Interface changes in a minibinder designed against Dellaglioa guanylate kinase

Target, guanylate kinase from Dellaglioa: MQKRIFVITGAPGTGKTTIRDYLTEHFNAKKVITHTTRQPRDNEKNGRDYYFESNETFFNFHYLEHVEYDRHYYGSSREAIDVAWSDSENATIVLDTAGAITYSTELPKETVILYLCVSDTRILKDRLTKRGDTAKNRSLRLDSGEAKRDMELPTDLEGIAHIIINDDLNDAKKQINVLIASLDKG

Starting minibinder, 67 residues: MEYSAEEVLRMAKEIAAEQREEARRKGLYMGAVNLAAVAFLNLANLAIQTGNQELLKQAKEVYERLR

Here is the predicted structure of the unmutated complex.
Amino acid sequence: MQKRIFVITGAPGTGKTTIRDYLTEHFNAKKVITHTTRQPRDNEKNGRDYYFESNETFFNFHYLEHVEYDRHYYGSSREAIDVAWSDSENATIVLDTAGAITYSTELPKETVILYLCVSDTRILKDRLTKRGDTAKNRSLRLDSGEAKRDMELPTDLEGIAHIIINDDLNDAKKQINVLIASLDKG
Amino acid sequence: MEYSAEEVLRMAKEIAAEQREEARRKGLYMGAVNLAAVAFLNLANLAIQTGNQELLKQAKEVYERLR
């Protein structure tokens, strides 16, 4: 069986982490732990939430993608992917659409892109409200240049990404089950 | 006759561009505005990713129905 990595992408509120957890629970997809140079928060653990690196140790790894944000580095490494694949044929990672493009070019045979969307942007706003986000934070998350970029399927992912409409989670799960069954047959 | 993944990719890019134009015209979020188009795009991607000749044939047939 060929090794696979399910890259989950899409705008805020489309259910990316929920779908990642579904893949972990029902398809044994091991989460790829990414690296960062920011300090862990009180509720975060090394090797679970991130590999927390110093500025020196961050560059000891072979990154498929990395970025600098707010004076800290973030990245997903080949080493971390190999750790996930040591326990399963399936790995999973949540990335923005730029990261998804990079994975599709660097690992074209292994990468399965799930682009999560909704049929109506009011669904995104409703979901963020139910999570207790303030009106200001919803605006910052939905109106940012990064969020607007992820609200549209990039041209580089046309014909590559599998579009998952997550208006209803159970329907999204069914779409994913059909996709994976089809990939296993083919 | 062998069906081409390259041809199906070209068809997918055409349909995706039409979806983008329609979304912009309507002032809507680009994405799953037209379910028939989304169904085609997902079939095309699956056909390309697997190289499966039956799926490539089906993708071409669905594309033709969308024209």

The site combined target strands bearing Tyr115, Cys117, His162 and Ile163 with a largely loop segment containing the acidic Glu152 and Glu158. The binder's first helix presented Arg20 and Arg24 to this acidic segment, and its loop placed Tyr29 and Met30 against neighbouring hydrophobic residues. Its second helix lay along target His162 and Ile163 and extended to Leu183 and Gly186. All structures and outcomes were computed, and none was confirmed by experiment. Each design was made from, and compared with, the best one so far, termed the reference.

1. Changing valine 38 to methionine, in the binder's second helix, was predicted to be deleterious. Val38 had rested against target Ile163, whereas the methionine design could not be placed reliably on the target. The longer side chain may have fitted poorly in a space suited to compact valine.

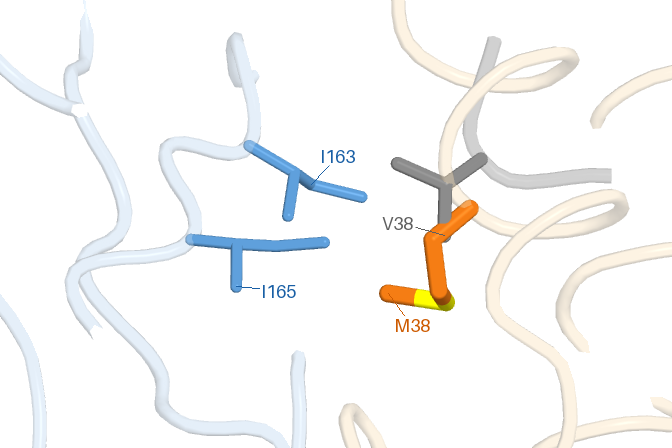
Valine 38 (gray) to methionine (orange), with target Ile163 and Ile165 (blue). Dashes in these pictures mark polar contacts in a single prediction; the discussion ignores those that don't recur across predictions.

2. The change of glutamine 49 to tryptophan, late in the second helix, was predicted to be neutral and was not kept. Hydrogen bonds to target His162 and the Thr111 backbone gave way to packing against Thr111, Val112 and Leu183, and binder Arg20 lost its salt bridge to target Glu152. The new packing plausibly offset the polar losses.

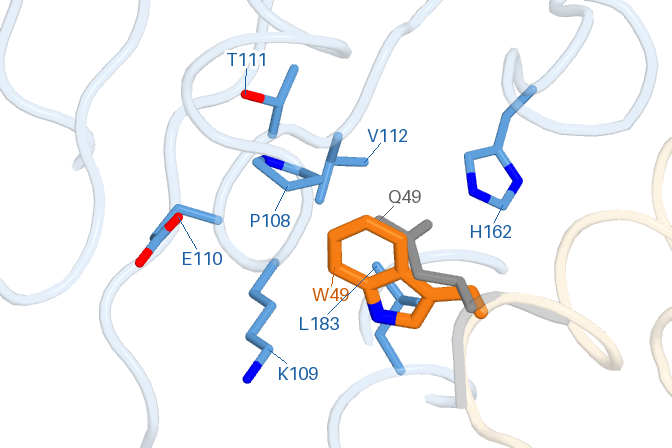
Glutamine 49 to tryptophan, with target Thr111, Val112, His162 and Leu183.

3. A deleterious effect was predicted for asparagine 42 to aspartate, midway along the second helix. Asn42 had packed against target Ile163 and hydrogen-bonded to its backbone, but no dependable binding mode emerged with aspartate. Since the two are similar in shape, the missing hydrogen-bond donor or the added charge was probably responsible.

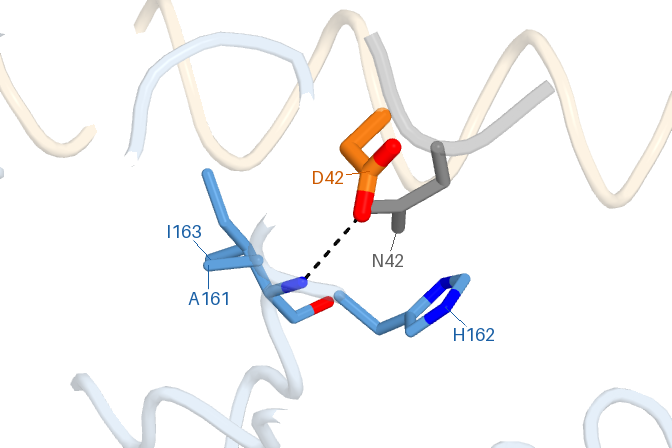
Asparagine 42 to aspartate, with target Ala161, His162 and Ile163.

4. In the binder's loop, methionine 30 to arginine was predicted to be neutral, and the reference stood. Methionine had lain against target Leu153, while arginine only grazed Tyr115, Cys117 and Glu152. Binder Arg20 and Arg24 both lost their salt bridges to target Glu152, and Arg20 its hydrogen bond to the Leu153 backbone, suggesting that these contacts were dispensable.

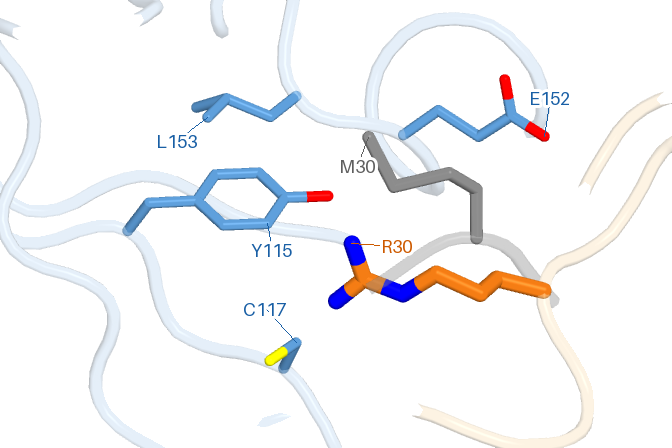
Methionine 30 to arginine, with target Tyr115, Cys117, Glu152 and Leu153.

5. Arginine 20 to leucine, in the first helix, was predicted to be deleterious. Arginine had formed salt bridges with target Glu152 and Glu158 and a hydrogen bond to the Leu153 backbone. Leucine could supply none of these, which may explain why the binder's placement became uncertain.

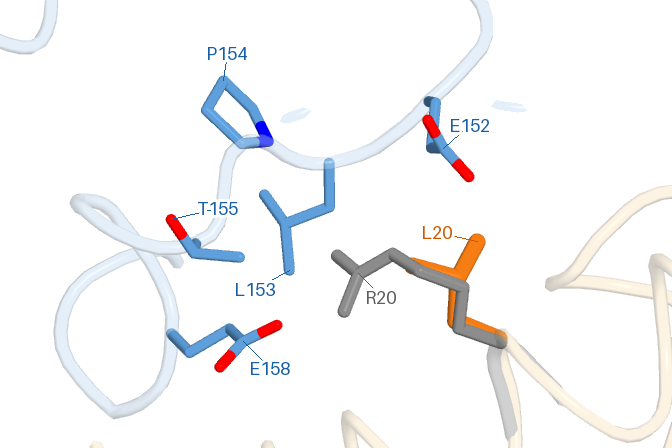
Arginine 20 to leucine, overlaid on the reference pose, with target Glu152, Leu153 and Glu158.

6. For asparagine 42 to methionine, the prediction was strongly deleterious. Methionine could not reproduce the amide's hydrogen bond to the backbone of target Ile163, and no reliable complex was obtained. Hydrophobic bulk appeared to be a poor substitute for that bond.

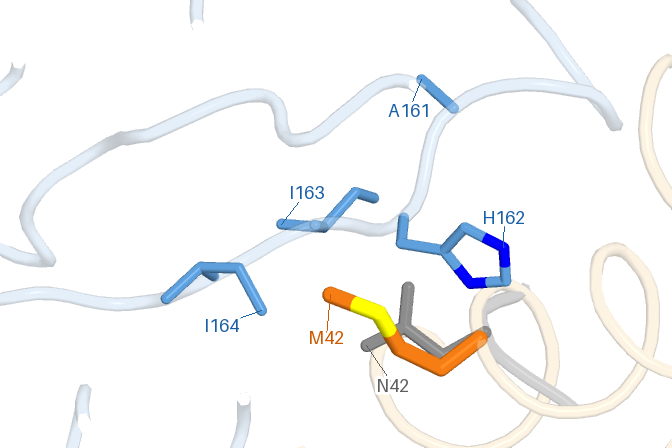
Asparagine 42 to methionine, overlaid on the reference pose, with target Ala161 through Ile164.

7. Changing asparagine 45 to tyrosine, in the second helix, was predicted to be deleterious. Asn45 had packed against target Gly159, Ile160 and His162, with hydrogen bonds to His162 and the backbones of Ile160 and Ala161. The tyrosine design had no well-defined position on the target, perhaps because its hydroxyl-bearing ring was hard to accommodate.

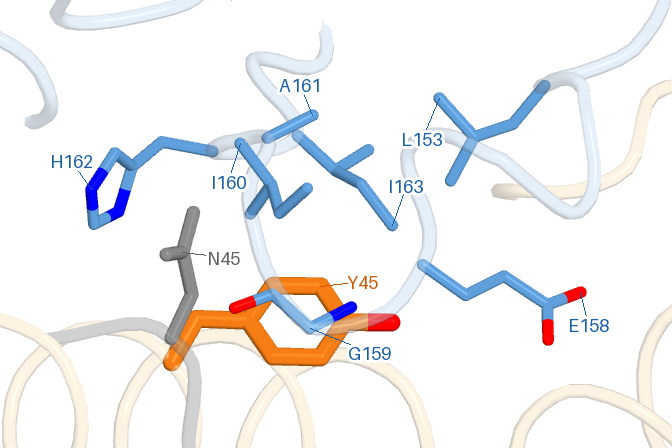
Asparagine 45 to tyrosine, with target Leu153 and Glu158 through Ile163.

8. The charge reversal of arginine 20 to glutamate was predicted to be strongly deleterious. An acid replaced the partner of target Glu152 and Glu158, and the complex could not be modelled with confidence. Repulsion between like charges would account for a greater penalty than that of leucine.

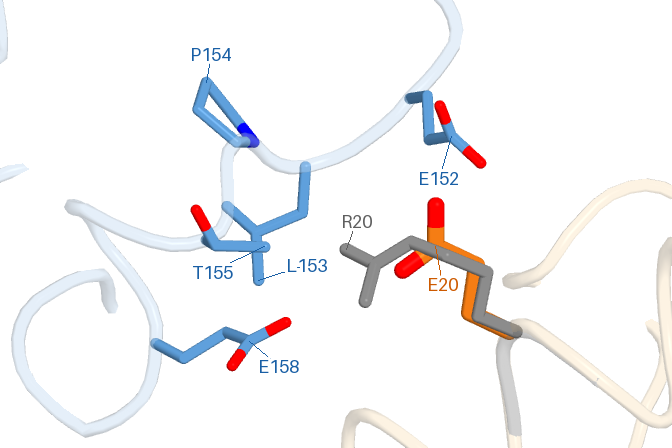
Arginine 20 to glutamate, overlaid on the reference pose, with target Glu152, Leu153 and Glu158.

9. Asparagine 45 to phenylalanine was predicted to be beneficial, and this design became the reference. The asparagine's hydrogen bonds were exchanged for ring packing against target Leu153, Glu158 and Gly159. Elsewhere, binder Lys13 gained a salt bridge to target Glu158, Val38 reached target Ile165, and Gln49 bonded to the target's Gly159 backbone, while binder Thr50 left target Gly186. The contrast with tyrosine suggested that the hydroxyl, more than the ring, had been the obstacle.

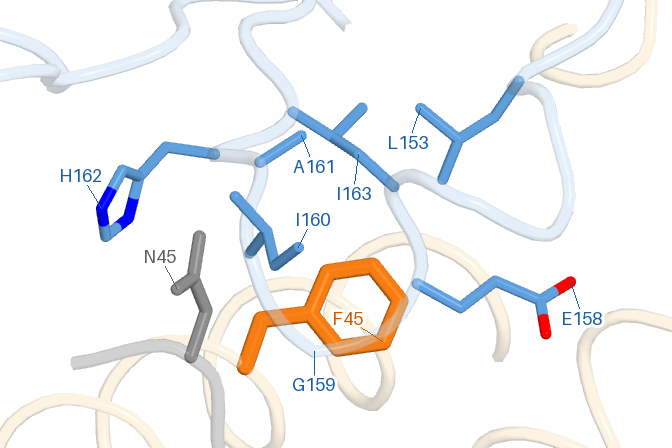
Asparagine 45 to phenylalanine, with target Leu153 and Glu158 through Ile163.

10. In the binder's loop, glycine 31 to phenylalanine was predicted to be strongly beneficial, and it joined Phe45 in the reference. Glycine had only brushed target Cys117, Val118 and Ser119. The ring packed against target Tyr115, Cys117, Leu153 and Ile163, probably covering an underused hydrophobic patch. The binder also shifted: its Lys13 bonded to the target's Thr155 backbone, Asn42 met target His162, and Val38 left target Ile165. Phe45 moved off target Leu153 and Glu158 and onto Ile160.

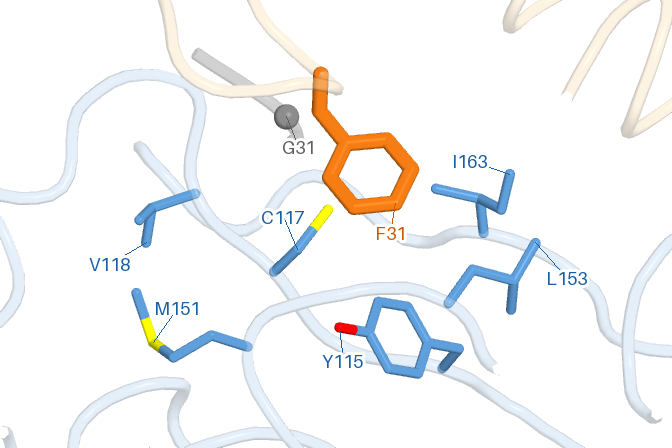
Glycine 31 to phenylalanine, with target Tyr115, Cys117, Leu153 and Ile163.

11. A strongly deleterious effect was predicted for asparagine 42 to leucine. In the shifted reference, Asn42 had touched target His162 and Ile163 and kept its bond to the Ile163 backbone. Leucine, similar in size but nonpolar, gave no trustworthy arrangement, again pointing to a need for the amide.

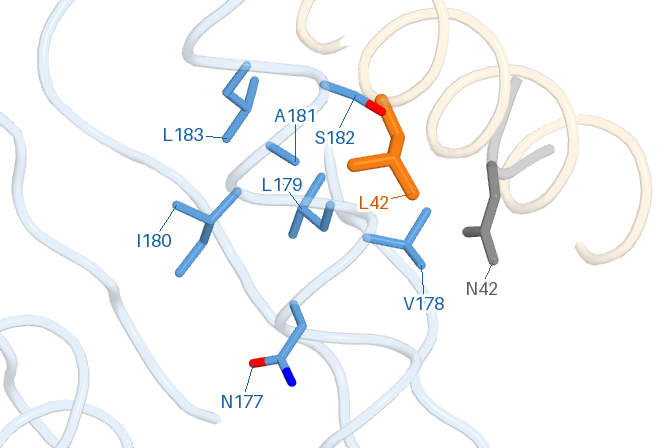
Asparagine 42 to leucine, overlaid on the reference pose, with target Asn177 through Leu183.

12. Changing phenylalanine 45 to alanine was predicted to be beneficial, so the reference now carried Phe31 and Ala45. The ring had contacted target Ile160, Ala161, His162 and Leu179, of which alanine kept only Ile160. Binder Lys13 gained packing against target Glu158, and Gln49 gained a hydrogen bond to target His162, against which Asn42 no longer packed. With Phe31 in place, a small side chain may have let the helix settle more comfortably.

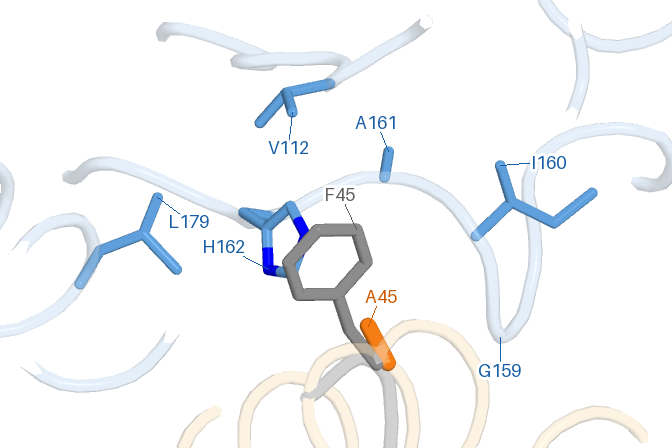
Phenylalanine 45 to alanine, with target Ile160, Ala161, His162 and Leu179.

13. Glutamate 18 to arginine, in the first helix, was predicted to be neutral and was not retained. Neither side chain made persistent contact with the target, which probably explained the tolerance of a reversed charge.

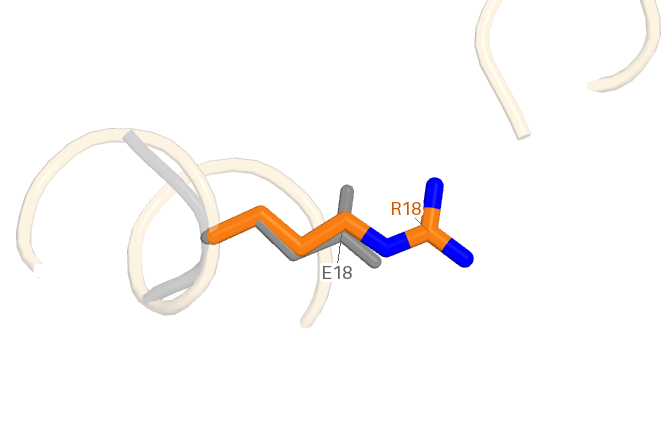
Glutamate 18 to arginine, with no target residue near enough to draw.

14. The change of asparagine 42 to serine was predicted to be strongly deleterious. The binder no longer adopted a reliable position. Although serine can donate a hydrogen bond, it may have been too short to reach the backbone of target Ile163 or to pack as asparagine had.

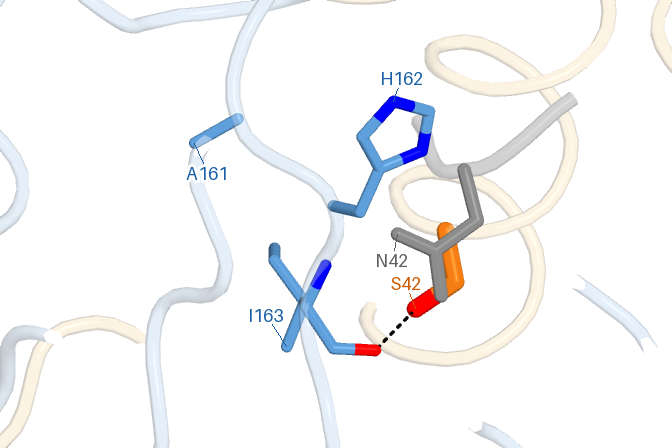
Asparagine 42 to serine, with target Ala161, His162 and Ile163.

15. Within the first helix, alanine 12 to proline was predicted to be strongly deleterious. Alanine had scarcely contacted target Gly159, so lost contacts did not explain the poorly defined complex. Proline lacks a backbone amide hydrogen and probably distorted the helix carrying binder Lys13 and Arg20.

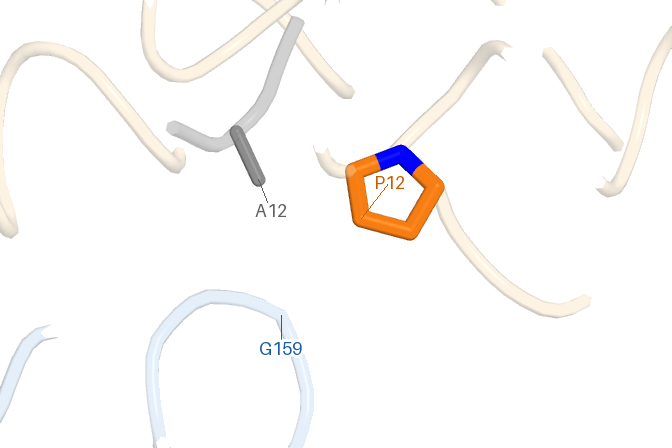
Alanine 12 to proline, overlaid on the reference pose, with target Gly159.

16. For alanine 36 to threonine, in the second helix, the prediction was neutral, leaving the reference unchanged. Neither residue engaged the target consistently, and there seemed to be room for the slightly larger, polar side chain.

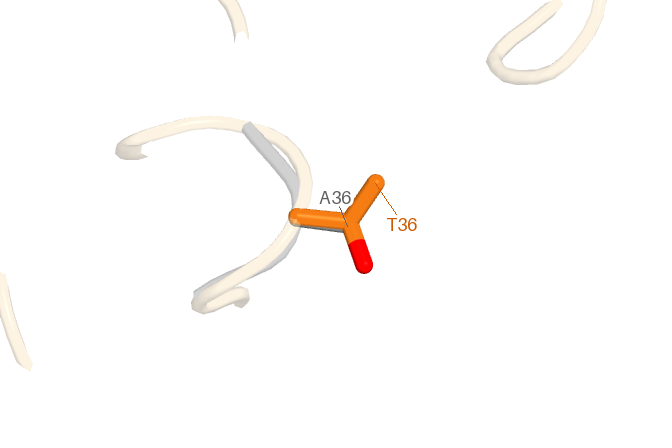
Alanine 36 to threonine, with no target residue near enough to draw.

17. Alanine 45 to glutamine was predicted to be deleterious. Where alanine had touched only target Ile160, glutamine also reached Gly159, Ala161 and His162, and hydrogen-bonded to the histidine. Binder Asn42 regained packing against that histidine, but Gln49 lost its bond to it, and Lys13 lost its packing against target Glu158. The new amide may have competed with Gln49, adding contacts at its neighbour's expense.

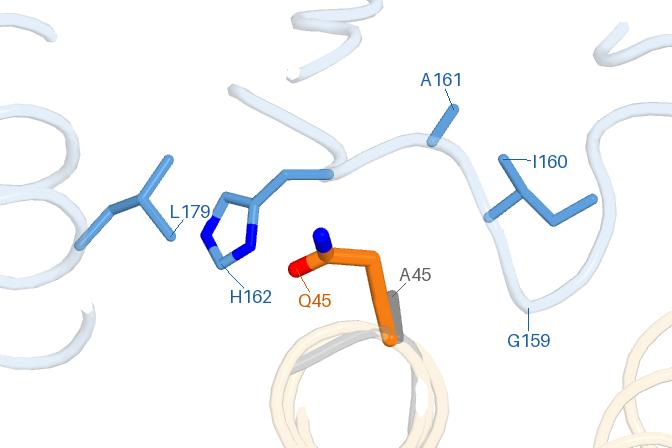
Alanine 45 to glutamine, with target Gly159 through His162 and Leu179.

Design 12 was the best overall, with a confidently modelled interface predicted to be far better than the starting one. Its net changes were glycine 31 to phenylalanine and asparagine 45 to alanine.

Final sequence: MEYSAEEVLRMAKEIAAEQREEARRKGLYMFAVNLAAVAFLNLAALAIQTGNQELLKQAKEVYERLR

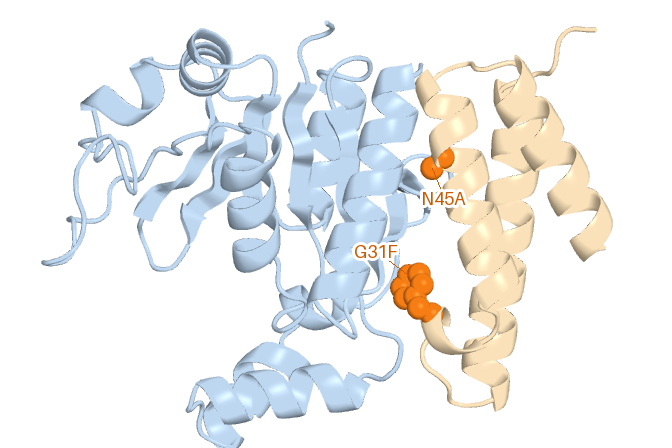
The final complex, with the target pale blue, the binder pale orange and the changed side chains, Phe31 and Ala45, as orange spheres.

The predictions favoured a large hydrophobic residue at binder position 31, against target Tyr115, Cys117 and Ile163, although phenylalanine was the only replacement tried. They also favoured asparagine at position 42, bonded to the backbone of target Ile163, and compact valine over methionine at position 38. On the first helix they favoured arginine at position 20, which together with Lys13 paired with target Glu158; salt bridges to Glu152 appeared less important. Position 45 fared best with a nonpolar side chain, and with small alanine once Phe31 was present.

The same predictions argued against aspartate, serine or hydrophobic residues at binder position 42, leucine or especially glutamate at 20, tyrosine or glutamine at 45, and proline within the first helix. Positions 18, 30, 36 and 49 tolerated the changes tried, without predicted gain.